# Minibinder design against a bacterial peptidoglycan recognition protein

The target is a bacterial protein of the peptidoglycan recognition protein family, possibly a single domain of it.

Target sequence: MSTRPELGSTLNLQIDHIPEGRPNRSGSPLRPEFITVHNTDNRGKTADAEAHSRFLKNTGYYVHNGSKRWVSWHYTVDHDSCVRHLPLNEVGWHAGSSLGNSSSIGIEICMNDALNQDMAFDRAQRLIACLCYDLGFDPKMVVKPHMHWSGKLCPSLLLTNGKLGAKWANFIVGIQGYLDDISDPVGV

Starting binder and first template: MTPEEQFDRELDRLVREFRRAQAENNYSYEKSEEELRIIDEMEALYKKYHPDLDDETIKIMIHFII

Predicted complex (target, then binder):
């Protein structure tokens, strides 16, 4: 059993927002209805949460079809840290669909080489449990894979042969376990 | 054809090859040697047409392509 502040303290959360005025800082209001889970698909040795924070603050786009495509999301999680890139009341451009972007918090889970992958997933589960507690969400109803919005094979490590299965189901069970373990004030 | 159009054409070809390789690997999260080779080619393509970008940035950009 943990209190909400105790569970949150285990996240090693760092707030490092994309500066206002950057093209990938939308400024559009978000009222979260869902939480979208991604994997970074980046096995680079240094591709941790801080590397993704540098990317978002200094670049924040990819190039396709002759144009910059601006991207942003709310959290990146690795095995020892969690970085928040956007306020939770602002839209991020991460889901590959207008509906997913305008209705969800975007969370990227690192896959960098030498990363303890179980610890990264566990930290993400703790983060999502905290969010579900704070927002009154049922994880089974609101936690969506990126695939849900766009059909992209993401989060890659939580799929089996390109489809949702036991890995995804077990990821949700772990979130629920942390959420159920959050103690309210005595008598709840 | 402009360098930008050349980049887009080559990238589209590599993405199609990557999708084929994914299917041949039964969409496993553990990438095959062919999938990894194609990712290396995408990185090289980015570096050729965008030499100002560092390797860390290119690797992150490729995530949004694949």
């Amino acid at each position: 059993m943990s209190t909400r502040p105790e569970l949150g303290s285990t996240l090693n959360l760092q707030i490092d927002h994309i500066p206002e005025g950057r093209p990938n800082r939308s400024g559009s209001p978000l009222r979260p209805e869902f939480i979208t889970v991604h994997n970074t698909d980046n096995r680079g040795k240094t591709a941790d949460a801080e590397a993704h924070s540098r990317f978002l603050k200094n670049t924040g786009y990819y190039v396709h079809n002759g144009s910059k495509r601006w991207v942003s999301w709310h959290y990146t999680v690795d095995h020892d840290s969690c970085v928040r890139h956007l306020p939770l009341n602002e839209v991020g451009w991460h889901a590959g669909s207008s509906l997913g972007n305008s209705s969800s918090i975007g969370i990227e889970i690192c896959m960098n080489d030498a990363l303890n992958q179980d610890m990264a997933f566990d930290r993400a589960q703790r983060l999502i449990a905290c969010l579900c507690y704070d927002l009154g969400f049922d994880p089974k109803m609101v936690v969506k894979p990126h695939m849900h919005w766009s059909g992209k094979l993401c989060p890659s490590l939580l799929l089996t042969n390109g489809k949702l299965g036991a890995k995804w189901a077990n990821f949700i069970v772990g979130i629920q376990g942390y959420l159920d373990d959050i103690s309210d004030p005595v008598g709840v | 054809m402009t360098p930008e159009e050349q980049f887009d054409r080559e990238l589209d070809r590599l993405v199609r090859e990557f999708r084929r390789a994914q299917a041949e690997n039964n969409y496993s999260y553990e990438k095959s040697e062919e999938e990894l080779r194609i990712i290396d080619e995408m990185e090289a393509l980015y570096k050729k047409y965008h030499p100002d970008l560092d390797d860390e940035t290119i690797k992150i950009m490729i995530h949004f392509i694949i």

All structures and shifts in binding described here are computer predictions, not measurements.

## 1. Asp8 and Ile60

This variant puts phenylalanine in place of Asp8, in the binder's first helix, and serine in place of Ile60, in its third. Asp8 hydrogen-bonds to the backbone of target Asn65 and Gly66, while Ile60 rests against target His52 and Phe55.

The pair is predicted to impair binding severely, and the template stays. No reliable bound arrangement emerges, so the new contacts are unknown. Losing the hydrogen bonds, the hydrophobic packing or both could be responsible.

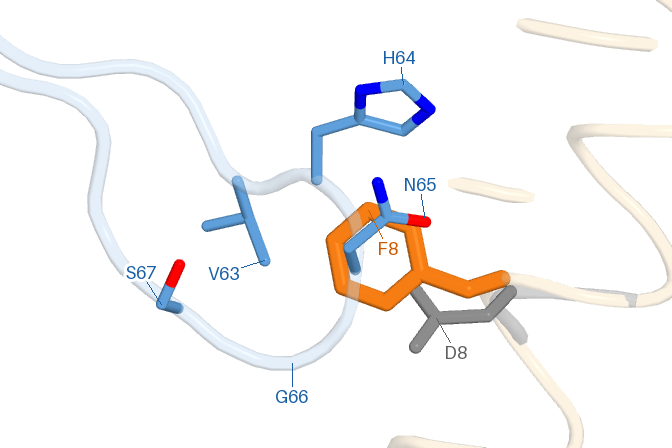
Phenylalanine (orange) in place of Asp8 (gray), overlaid on the earlier design's pose, with target residues Val63 to Ser67 in blue. These views use one predicted model apiece and draw its polar contacts as dashes; a bond that most other predictions lack is treated as absent in the text.

## 2. Tyr27 and Tyr29

A binder loop receives asparagine in place of Tyr27 and aspartate in place of Tyr29. Tyr27 touches target Leu153 and Asn161 and shares a backbone hydrogen bond with Gly162; Tyr29 lies against target Leu157.

Binding is predicted to improve greatly, and this variant becomes the template. Asn27 keeps the tyrosine's contacts, Asp29 touches target Ser156 as well as Leu157, and binder Gln22 now reaches target Leu153. Smaller polar side chains may let the two loops settle together, though this variant cannot divide the credit between the mutations.

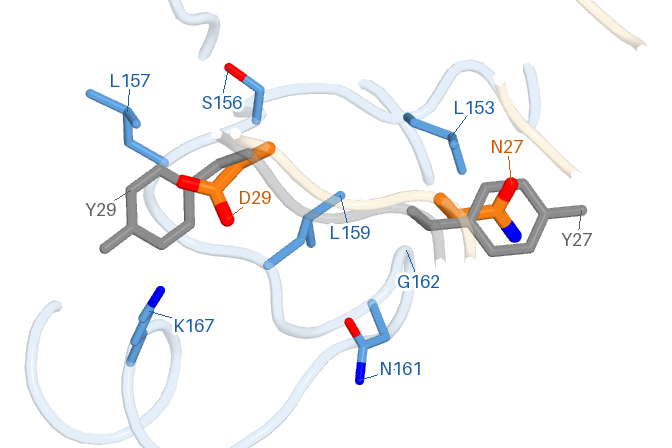
Asparagine and aspartate in place of Tyr27 and Tyr29, with target Leu153, Ser156, Leu157, Asn161 and Gly162.

## 3. Phe64

The third helix takes leucine in place of Phe64, whose ring sits among target Phe55, Tyr62, Val71 and Trp73.

The mutation is predicted to improve binding and is carried forward. Leu64 gives up Val71 but keeps the aromatic neighbors, and its backbone gains a hydrogen bond to target Lys152. A smaller hydrophobic side chain probably lets the helix end sit more comfortably in this pocket.

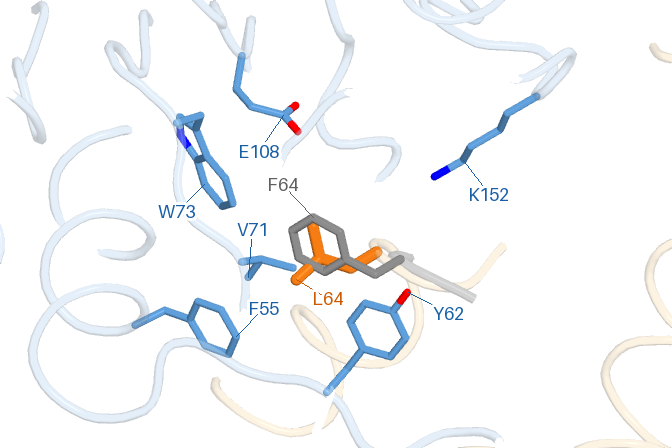
Leucine in place of Phe64, with target Phe55, Tyr62, Val71, Trp73 and Lys152.

## 4. Val15

Here the first helix has isoleucine in place of Val15, which only grazes target His64.

Predicted binding is essentially unchanged, so the template keeps valine. Isoleucine does pack against that histidine, but the added contact seems too peripheral to matter.

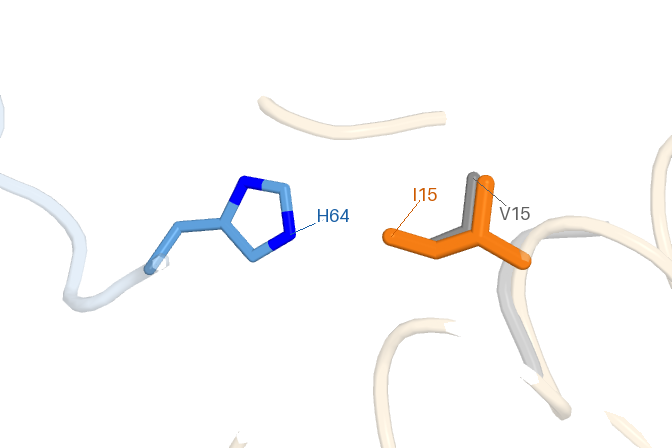
Isoleucine in place of Val15, with target His64.

## 5. Asp29

This variant has isoleucine in place of Asp29, the loop residue touching target Ser156 and Leu157.

It is predicted to impair binding sharply and is dropped. Isoleucine touches the same residues, so the contacts do not explain the loss. Possibly the negative charge suits a surface with target Arg43 and Lys167 nearby, or a β-branched side chain strains the binder's loop.

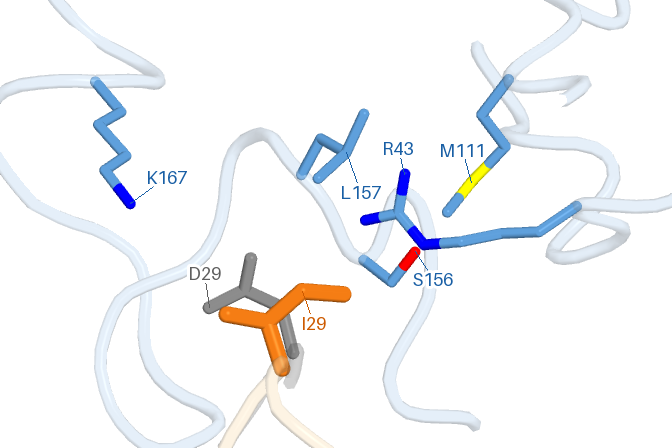
Isoleucine in place of Asp29, with target Arg43, Ser156, Leu157 and Lys167.

## 6. Asn27

The same loop takes phenylalanine in place of Asn27, which contacts target Leu153 and Asn161 and bonds backbone to backbone with Gly162.

The mutation is predicted to impair binding greatly, and asparagine stays. Phe27 still meets Leu153 and Asn161, but the Gly162 bond disappears. Binder Gln22 also loses target Leu153, binder Asp29 loses target Ser156, and binder His63 loses a hydrogen bond to target Asp41. These scattered losses suggest that the binder shifts. Ring size alone does not explain the broken backbone bond, since the original tyrosine made it.

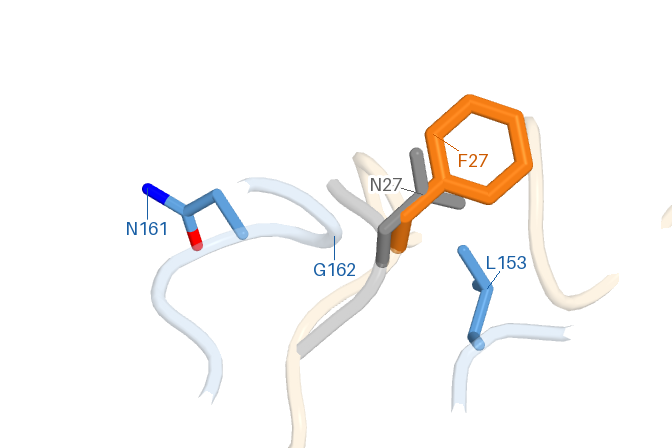
Phenylalanine in place of Asn27, with target Leu153, Asn161 and Gly162.

## 7. Thr57

Valine goes in place of Thr57, a third-helix residue lying against target Phe55 and Thr59.

The prediction shows little difference in binding, and the template is retained. Valine, similar in shape but without a hydroxyl, keeps Phe55 and loses Thr59. Neither the hydroxyl nor the Thr59 contact appears essential.

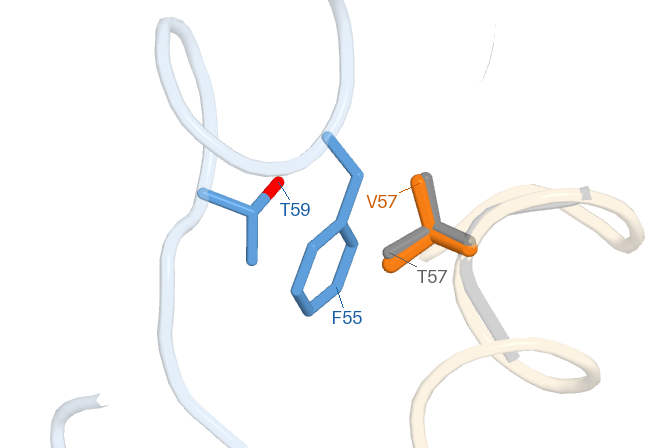
Valine in place of Thr57, with target Phe55 and Thr59.

## 8. Ile66

The binder's C terminus carries arginine in place of Ile66, which makes only glancing contact with target Asp41 and Lys152.

This is predicted to impair binding and is not adopted. Arg66 forms a salt bridge with Asp41 and a hydrogen bond to its backbone. However, binder His63 loses its hydrogen bond to Asp41, and binder Leu64 leaves target Trp73. The arginine may compete for the aspartate, displacing interactions worth more than its own.

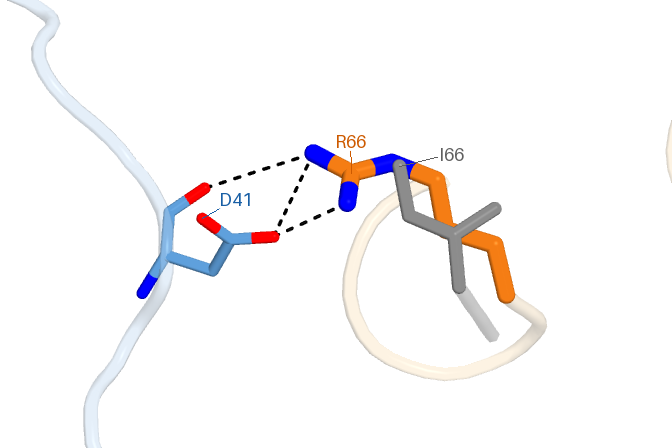
Arginine in place of Ile66, with target Asp41.

## 9. Ile65

At the end of the third helix, leucine goes in place of Ile65, which in the template packs against target Tyr62.

The variant is predicted to improve binding and becomes the template. Leu65 reaches both Tyr62 and His64 of the target. Binder Leu11 gains contact with target Val63, and binder Asp8 trades its hydrogen bond to target Gly66 for packing. Leucine branches farther from the backbone, which likely suits both the helix and this target strand.

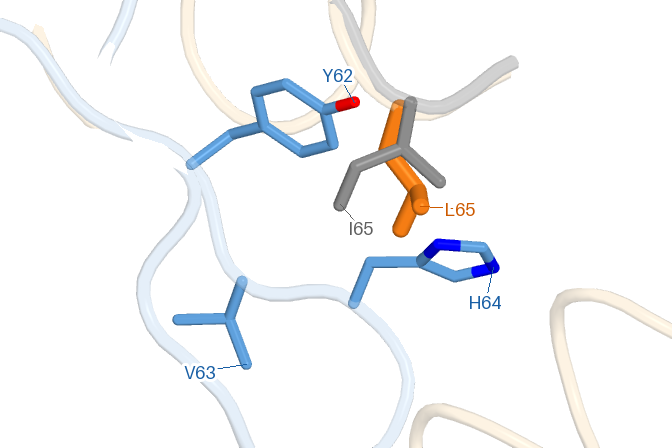
Leucine in place of Ile65, with target Tyr62, Val63 and His64.

## 10. Phe7 and Met61

This variant combines tyrosine in place of Phe7 with valine in place of Met61. Phe7, in the first helix, just brushes target Val63; Met61, in the third, spans target Phe55, Tyr61 and Tyr62.

Together they are predicted to impair binding, and neither is kept. Tyr7 packs against Val63 and hydrogen-bonds to its backbone, while binder Asp8 and Tyr46 also gain bonds to the target's backbone. But Val61 misses target Tyr61, binder Leu11 loses Val63, and binder Leu64 loses its bond to target Lys152. The shorter valine may cost more than the new bonds repay, although neither mutation is tested alone.

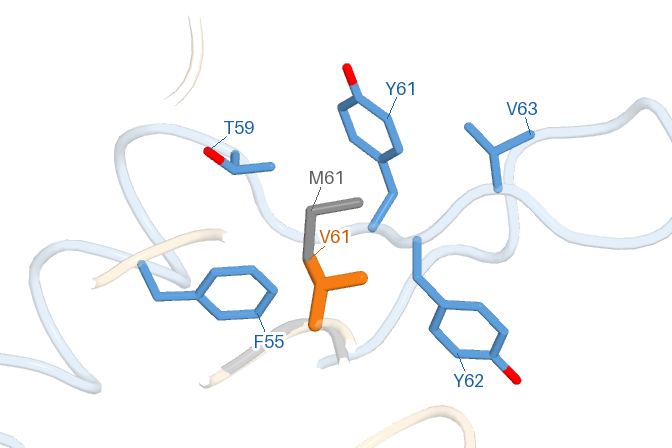
Valine in place of Met61, with target Phe55, Tyr61 and Tyr62.

## 11. Ile66

Tyrosine goes in place of Ile66, the terminal residue that skims target Asp41 and Lys152.

The change is predicted to impair binding, so isoleucine remains. Tyr66 engages those residues no more closely, while binder Gln22 loses target Leu153 and binder His63 loses its hydrogen bond to Asp41. Arginine breaks that bond too, suggesting that larger side chains here disturb the histidine.

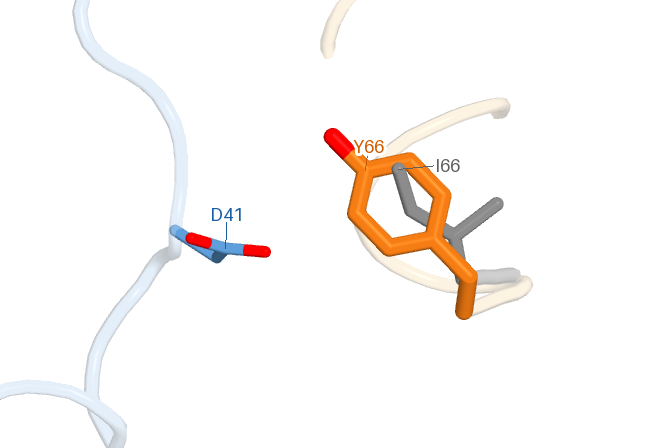
Tyrosine in place of Ile66, with target Asp41.

## 12. Glu56

The third helix has aspartate in place of Glu56, which touches target Ala51 and forms a salt bridge with Arg54.

Binding is predicted to hold steady, and the template keeps glutamate. The shorter Asp56 drops both contacts and hydrogen-bonds to target Thr46. Either the new bond compensates, or the salt bridge contributes little.

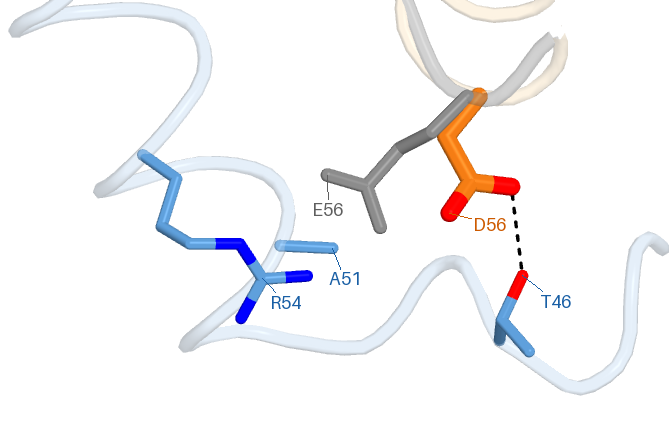
Aspartate in place of Glu56, with target Thr46, Ala51 and Arg54.

## 13. Met61 and Leu65

The mutations are glutamine in place of Met61 and isoleucine in place of Leu65. Met61 lies across target Phe55, Tyr61 and Tyr62, and Leu65 meets target Tyr62 and His64.

The combination is predicted to impair binding and is set aside. Gln61 keeps Phe55 and Tyr62 but exchanges packing against target Tyr61 for a hydrogen bond to its backbone. Ile65 loses target His64. Undoing variant 9 could account for the decline by itself, so glutamine's effect is uncertain.

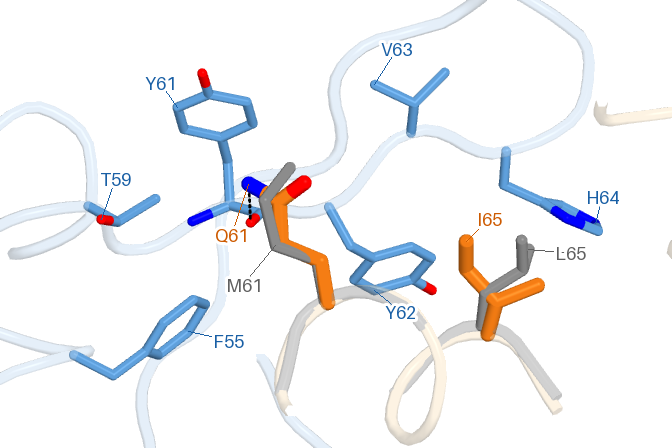
Glutamine and isoleucine in place of Met61 and Leu65, with target Phe55, Tyr61, Tyr62 and His64.

## 14. Asp29

The binder loop takes glutamate in place of Asp29, which sits against target Ser156 and Leu157.

No appreciable change in binding is predicted, and aspartate stays. Glu29 exchanges those contacts for a hydrogen bond to the backbone of target Asn161 and a salt bridge with Lys167. Since both acids serve while isoleucine does not, charge or polarity probably matters more than the exact partners.

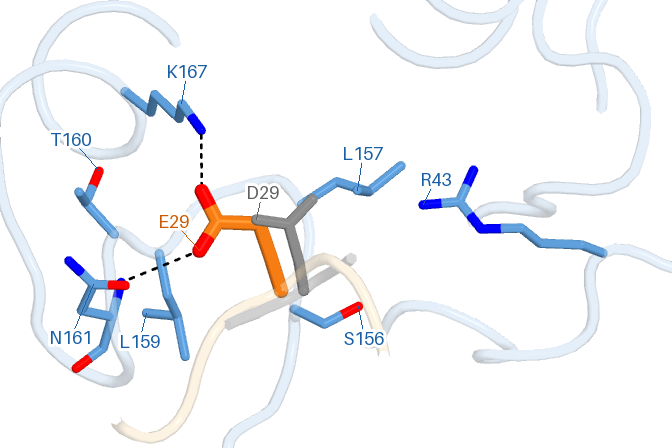
Glutamate in place of Asp29, with target Ser156, Leu157, Asn161 and Lys167.

## 15. Thr57

This variant has histidine in place of Thr57, whose target neighbors are Phe55 and Thr59.

Predicted binding stays about level, leaving the template unchanged. His57 keeps both contacts and adds a hydrogen bond to Thr59. The position seems tolerant, perhaps because a surface hydrogen bond merely replaces one with water.

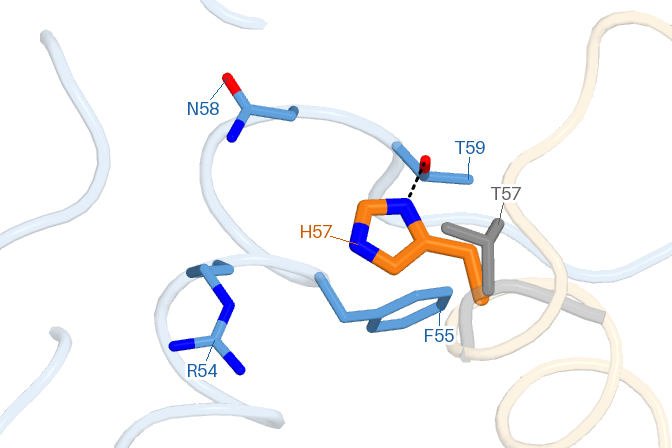
Histidine in place of Thr57, with target Phe55 and Thr59.

## What this target wants from a binder

The best design is variant 9, which carries Asn27, Asp29, Leu64 and Leu65. Together these mutations are predicted to improve binding greatly over the start, and the interface is modelled with confidence.

Final sequence: MTPEEQFDRELDRLVREFRRAQAENNNSDEKSEEELRIIDEMEALYKKYHPDLDDETIKIMIHLLI

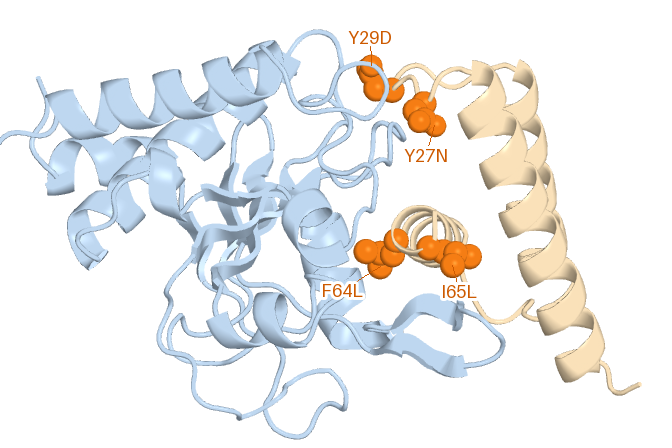
The final complex, with the target pale blue, the binder pale orange and the side chains that differ from the start as orange spheres.

The predictions favor a hydrophobic face on the binder's third helix. Ile60, Met61, Leu64 and Leu65 cover the target's aromatic patch around Phe55, Tyr62 and Trp73. Leucine is preferred to phenylalanine at 64 and to isoleucine at 65, while support for Ile60 and Met61 comes only from their contacts and from paired mutations. Beside this face, binder His63 hydrogen-bonds to target Asp41, a bond missing in several variants with weaker predicted binding.

In the binder's loop, the predictions favor asparagine at 27, with its backbone bonded to target Gly162, and an acidic residue at 29. Binder positions 15, 56 and 57 tolerate the substitutions tried without gaining from them.

The changes to avoid, on these predictions, are phenylalanine at 27, isoleucine at 29, arginine or tyrosine at 66, and phenylalanine at 8 together with serine at 60. An added hydrogen bond or salt bridge is no assurance of better predicted binding, especially when existing contacts are lost with it.